# Substitutions in a minibinder against an NAD-dependent epimerase/dehydratase domain-containing protein

The target was a rosid NAD-dependent epimerase/dehydratase domain-containing protein, or possibly one domain of it.

Target: MAEDAAWKFSKEKGVDMVAINPGMVIGPLLQPTLNTRAAAVLSLIKGVQTFPNATFGSVNVKDVANAHIQAFEIPSASGRYCLVERVAHYAEVVKFLHQLYPSFQLPKKCADDKPYVPTYQVSKEKARSLGIEFNPLDLSLKETVESLKEKGFVGF

Starting binder: MKLEELKKGESVDILLKDLPKGVKIFVNSGDDNVFILMMRYKDEILIFKATFEDDEFKIERIN

A model of the two together, with the target as the first chain:
Amino acid sequence: MAEDAAWKFSKEKGVDMVAINPGMVIGPLLQPTLNTRAAAVLSLIKGVQTFPNATFGSVNVKDVANAHIQAFEIPSASGRYCLVERVAHYAEVVKFLHQLYPSFQLPKKCADDKPYVPTYQVSKEKARSLGIEFNPLDLSLKETVESLKEKGFVGF
Amino acid sequence: MKLEELKKGESVDILLKDLPKGVKIFVNSGDDNVFILMMRYKDEILIFKATFEDDEFKIERIN
């Protein structure tokens, strides 16, 4: 069900509904299988030559889980909650991965010669009303890599 | 039969009109019709995965 259809459903049926709209969810893998977001991190650490000229909004899976609990516990919680800790360029992701794991063979250059796509700010005001304190990107990347190692997706 | 009676992994079909009061429904962007339902029962939070079709929820207890 698309989100717009869900909001029409909520109005028509008079049900208590909240939308939790996370960005790219990273952090510990909750399933034994590889999801698309963890695969993106995996591709960067498996010896690819370039990183994309792209940005994404990321969020730790633990923050997403906490947001569900808080939105349930706060009776007035309603509407849409955007869960993004920050918008990051893949160049920044590679930089964090290099700082955390100096021995990794990480891509050294962007996939194209264009100027980096700019980052932008995402409001955290509504998420703040749930009492969410976001886990930072570098911690979330560390947790992602350690989970990939634990689950056997990498040999190192 | 009733949501609070489900054990982990058990499922029930419930019409929308029969959904208990106090159930909060969570929707994800990009999902095809998957919902998370949460309700409080005896100081616990019960969590369910659900799909919706033909005015009916197919609900599975996940905790």

All structures and binding effects described here were predicted, and none were measured.

1. The first mutant was D31M+R40I+F57W. In the starting template, binder R40 lay against target F72 and formed a salt bridge with E73, F57 touched target F9, and D31 grazed target A2. The predicted consequence for complex formation was a loss. The mutant could not be placed reliably, so the missing arginine charge was only one possible cause.

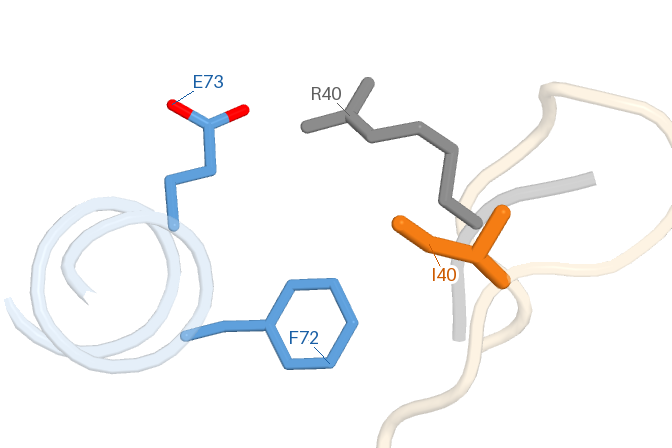
R40I beside target F72 and E73, with the old side chain gray, the new one orange and target residues blue. The close-ups each come from a single predicted structure, whose polar contacts are dashed; the text counts only contacts that most of the models share.

2. K24G removed a lysine that touched target D16, V18, A71 and F72 and hydrogen-bonded to the backbone of A71 and A77. The modeled interface was plausibly much less stable. No trustworthy binding mode emerged, suggesting that this side chain was an anchor, although glycine may also have loosened its strand.

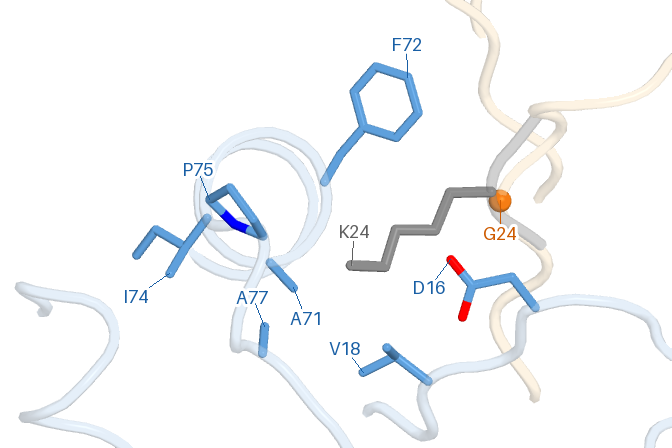
K24G near target D16, A71, F72 and A77.

3. K24R+S29A+G30D+R40K changed both of those basic residues, along with S29, which skimmed target E3, I20 and N21, and G30, which had no regular partner. I read the prediction as a loss for binding. R24 kept the bonds to target A71 and A77, and A29 touched target N21. However, K40 made no salt bridge and binder I25 lost its backbone bond to target D16, either of which could have contributed.

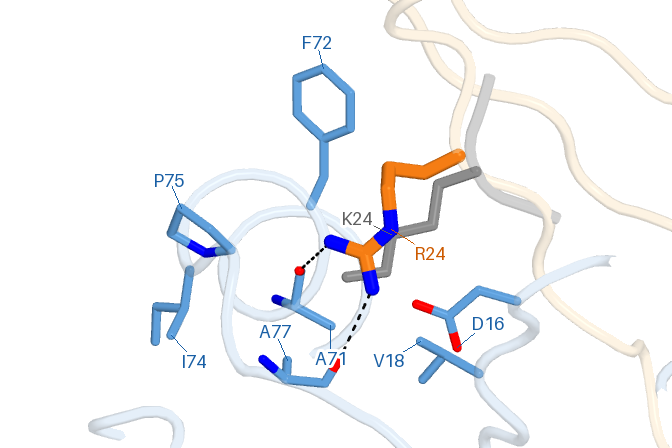
K24R near target D16, A71, F72 and A77.

4. G30P replaced that unengaged loop glycine alone. When it was modeled, the complex was stabilized, and this mutant became the template. P30 rested on target E3, while binder N28 gained hydrogen bonds to target I20, N21 and H68. Proline probably held the loop in a useful shape, outweighing the lost contacts of binder V27 with target A6 and binder F57 with target F9.

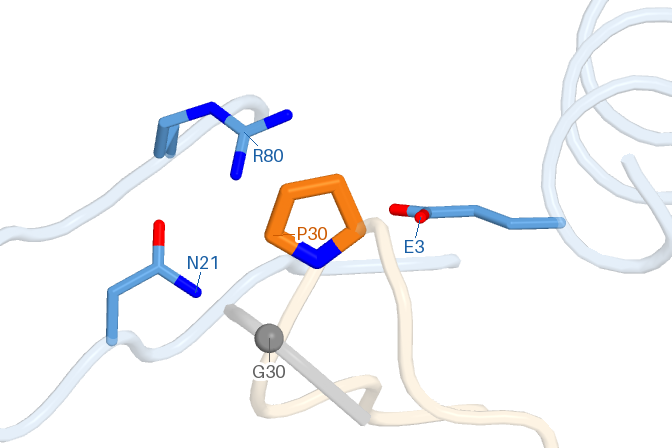
G30P near target E3, N21 and R80, with the old binder overlaid on the new pose.

5. K24R+V27M+M39Y came next. In this template, K24 also formed a salt bridge with target D16 and a hydrogen bond to the I74 backbone. V27 paired through its backbone with target V18 and I20 and touched A19, while M39 grazed target F72. For complex formation, the computed result was a loss. R24 retained the polar contacts but no longer leaned on target A71, M27 exchanged target A19 for E3 and A6, and Y39 stayed marginal. These shifts did not clearly explain the result.

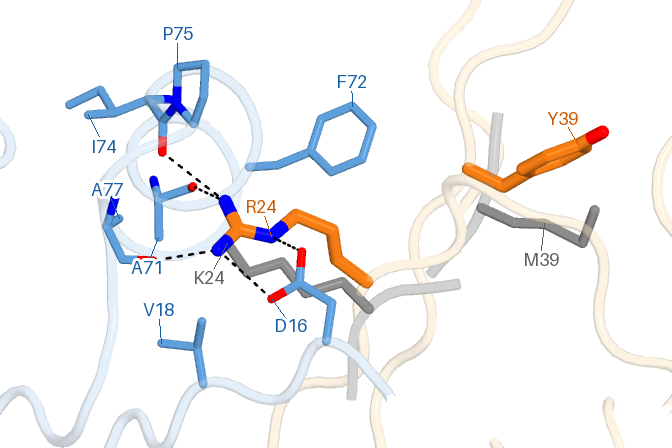
K24R+M39Y near target D16, A71 and F72.

6. V27M alone replaced the valine touching target A19. The predicted interface was plausibly as stable as before, and the template kept valine. M27 preserved the backbone pairing and touched target E3 in place of A19, apparently an even trade.

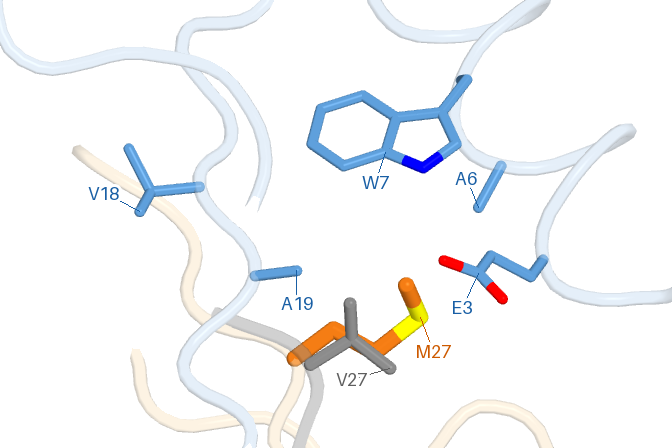
V27M near target E3, A6, W7 and A19.

7. L16F+K24G+F52L changed the anchoring lysine and two residues that had no persistent target contact in this template. As I saw the prediction, this was a large loss for binding. The binder found no dependable placement. The earlier single mutant made K24G the likeliest cause.

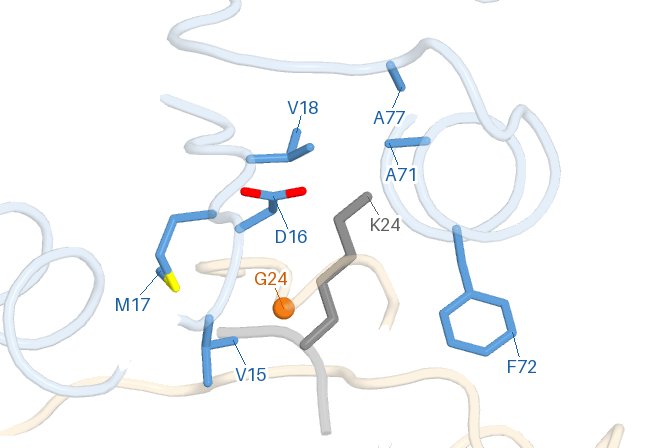
K24G near target D16, V18, A71 and F72.

8. L16A+V27M+F35R+F52L replaced the unengaged L16 and F52, the valine on target A19, and F35, which brushed target M17. In the model, the complex was stabilized, and all four substitutions entered the template. M27 lay among target E3, A6, W7, M17 and A19. Binder A16, L52 and F57 met target F9, A16 also reached target K13, and R35 remained peripheral. Since V27M alone had been neutral, the other changes may have let the binder settle against this target helix.

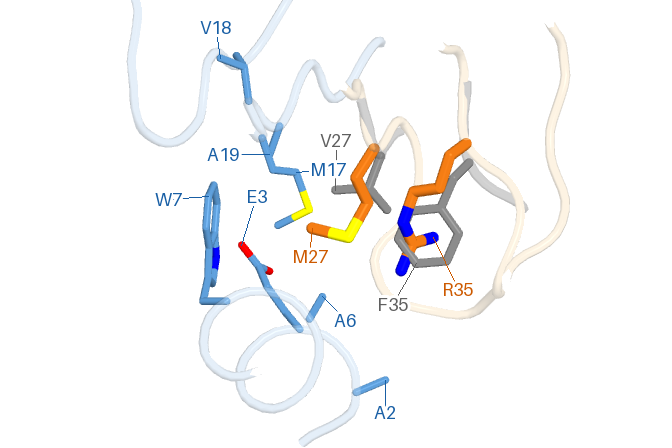
V27M+F35R near target E3, A6, W7 and M17.

9. F26I removed a ring that spanned target V18, I20, H68, A71 and F72. It made essentially no predicted difference to complex formation, and F26 stayed. I26 touched only target I20 and H68, and binder K24 lost its bond to target I74. A smaller hydrophobic residue suited to a strand seemed sufficient here.

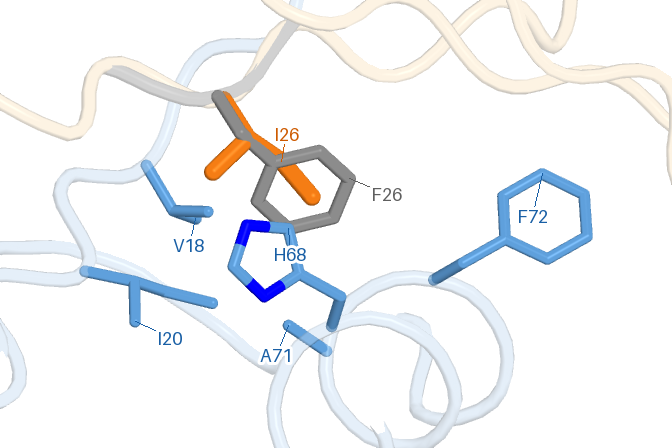
F26I near target V18, I20, H68 and F72.

10. I25T+P30I+D55E+F57M altered four contacting residues: I25 on target V15 and M17, P30 on target E3, D55 in a salt bridge with target K13, and F57 on target F9. The resulting interface was plausibly less stable in the model. T25 kept its backbone pairing but lost target V15, and the other new residues made no lasting contact. Binder A16 also left target F9 and K13, so a looser hold on that helix was a likely contributor.

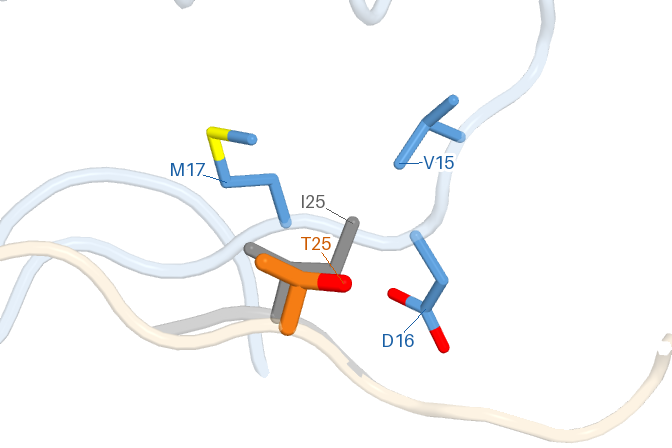
I25T near target V15, D16 and M17.

11. I25V+N28D+M38L changed the same isoleucine, the asparagine bonded to target I20, N21 and H68, and the methionine on target H68, I69 and F72. To my eye, the prediction was a non-event for binding, and the template was unchanged. V25 kept the isoleucine's contacts, D28 held only target H68, and L38 retained target I69 and F72. The preserved strand pairing and hydrophobic cover may have been enough.

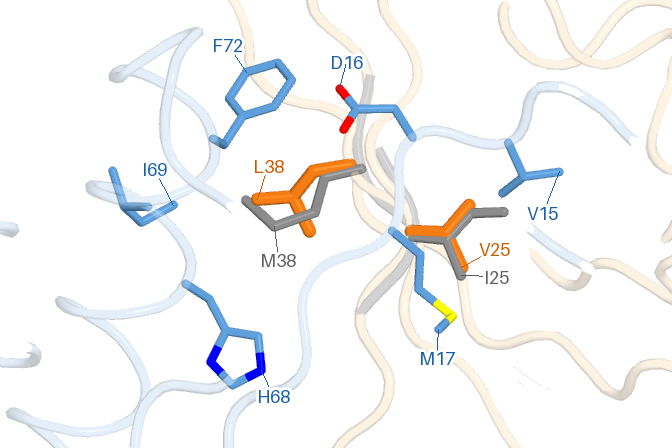
I25V+M38L near target V15, M17, I69 and F72.

12. K24I replaced the lysine that bridged to target D16 and bonded to the backbone of A71, I74 and A77. When it was modeled, the complex was strongly destabilized. I24 touched only target F72. Isoleucine had neither a charge nor a side-chain hydrogen-bond donor, which suggested that hydrophobic contact alone could not satisfy this site.

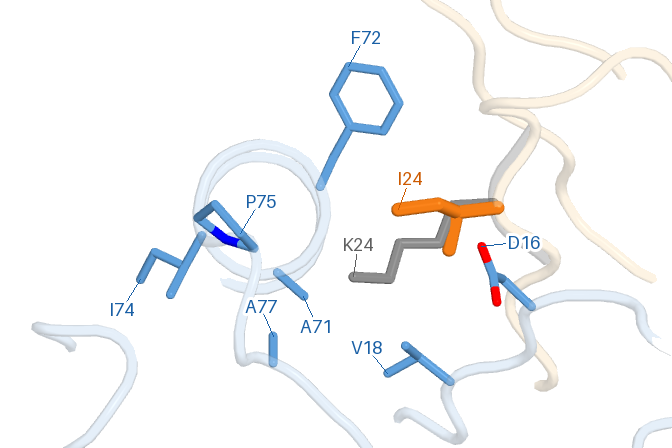
K24I near target D16, A71, F72 and I74.

13. K24R alone changed the same lysine between target D16 and the backbone around I74. The predicted effect on complex formation was a gain, and R24 joined the template. It kept the salt bridge and hydrogen bonds and added a bond to the backbone of target P75, although binder M27 lost target E3 and W7. The broad guanidinium group probably suited these clustered carbonyls. In mutants 3 and 5, accompanying substitutions or the different templates may have masked that benefit.

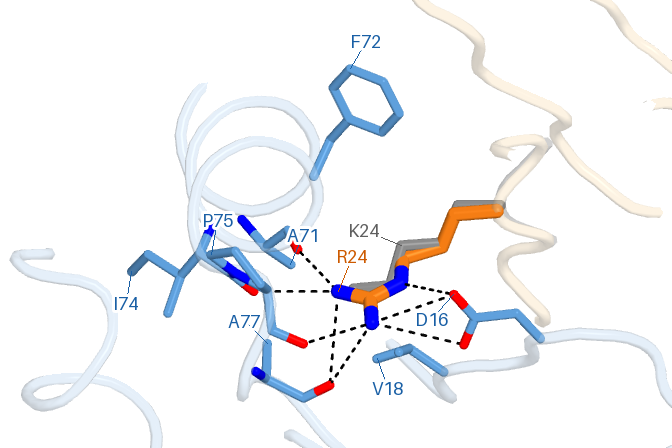
K24R near target D16, A71, I74, P75 and A77.

14. R24H+M27Y+P30R replaced that arginine, the methionine on target A6, M17 and A19, and the proline on target E3. I took the computed result as a large loss for binding. H24 still touched target D16 and F72, but without the salt bridge or hydrogen bonds. Y27 hydrogen-bonded to target E3, R30 grazed target P22, and binder N28 lost its bonds to target I20 and N21. Both the short, mostly neutral histidine and the altered loop probably hurt.

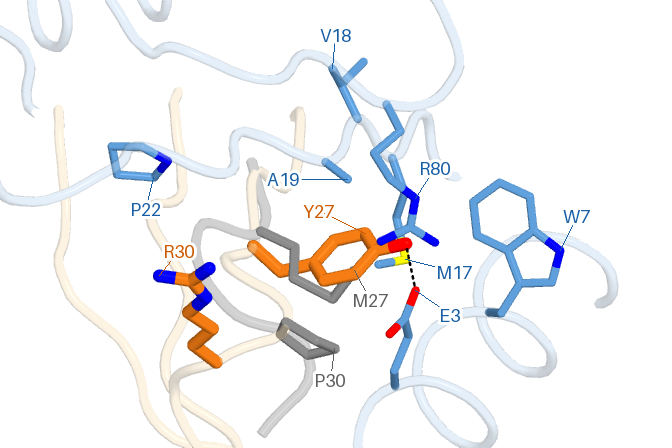
M27Y+P30R near target E3, M17, A19 and P22.

15. F26V+N28T+P30E+R40W changed F26 and R40, which both touched target F72, along with N28 and P30, which held target I20, N21, H68 and E3 between them. The computed interface was plausibly far less stable. No reliable arrangement was available to explain why, though losing the salt bridge to target E73 and putting glutamate near target E3 were both suspects.

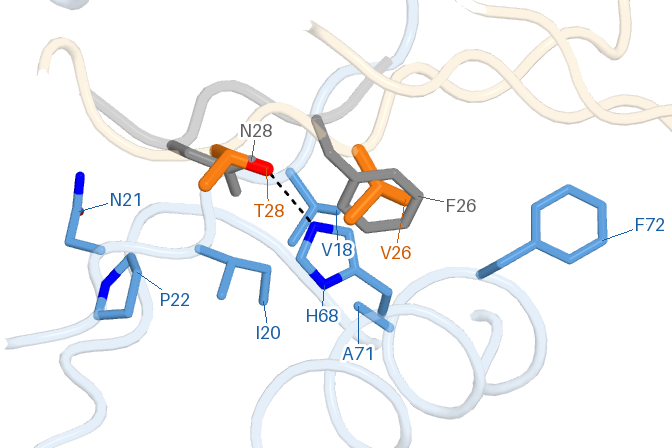
F26V+N28T near target I20, N21, H68 and F72.

16. E5D+I25A+M39Y changed E5, which had no regular partner, I25 on target V15 and M17, and M39 at the fringe of target F72. Modeling showed a stabilized complex, and this mutant became the template. A25 kept its backbone pairing and its contact with target M17, while D5 and Y39 added no contacts. Binder L19 now reached target V15 and M27 regained target E3, though I45 lost target I69 and F57 lost target F9. Alanine may have allowed a closer fit, but its effect was not isolated.

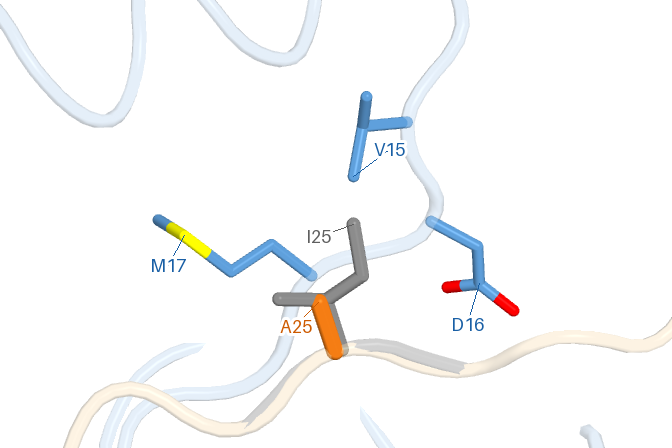
I25A near target V15, D16 and M17.

17. A25I+M27V+N28S+M38A changed the residues paired with target D16, V18 and I20, the hydrogen-bonding asparagine, and the methionine on target H68, I69 and F72. The predicted consequence for complex formation was a large loss. The binder could not be positioned with confidence, perhaps because shortening its residues 27, 28 and 38 together removed too much support around the paired strand.

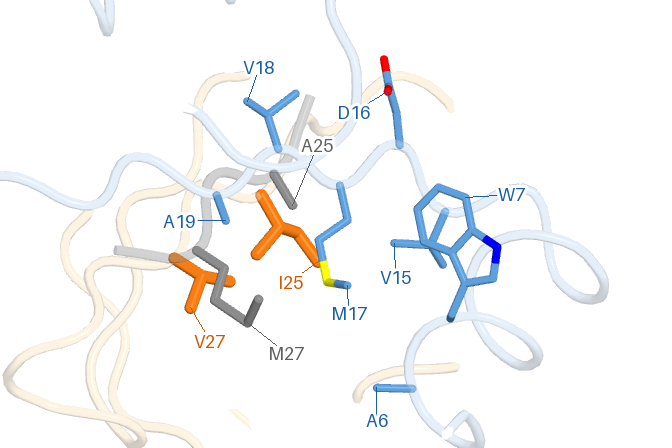
A25I+M27V near target A6, V15, M17 and A19.

The best design was mutant 16, which carried E5D+L16A+K24R+I25A+V27M+G30P+F35R+M39Y+F52L. Its interface was confidently modeled, and it was predicted to bind far better than the start.

Final binder: MKLEDLKKGESVDILAKDLPKGVRAFMNSPDDNVRILMYRYKDEILIFKATLEDDEFKIERIN

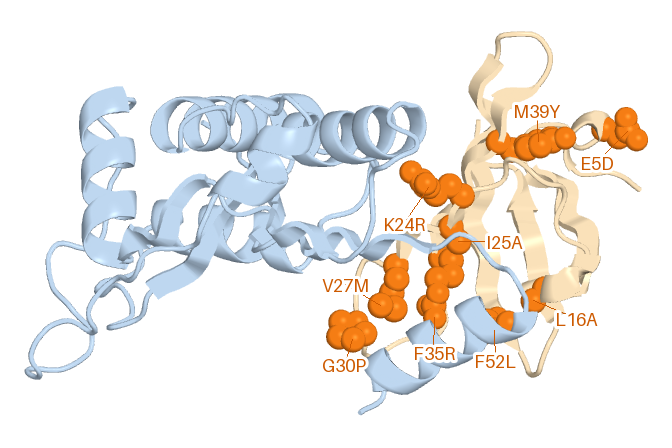
The final complex, with the target pale blue, the binder pale orange and side chains that differ from the start as orange spheres.

The predictions favored a binder strand, residues 25 to 27, paired with the backbone of target D16, V18 and I20. The clearest preference was for a long, positively charged hydrogen-bond donor at binder position 24, ideally arginine, reaching target D16 and the backbone of A71, I74, P75 and A77. Proline was favored at binder position 30, where it appeared to support the hydrogen bonds of N28. Alanine at 16 and 25, methionine at 27 and leucine at 52 were favored only as parts of combinations.

Around target H68 and F72, the better models kept hydrophobic binder residues at 26, 38 and 45, with isoleucine tolerated at 26 and leucine at 38. They also kept salt bridges from binder R40 to target E73 and from binder D55 to target K13. The predictions argued most strongly against glycine or isoleucine at binder position 24. Less directly, they argued against histidine there and against combinations that removed P30, broke those salt bridges or cut M38 down to alanine.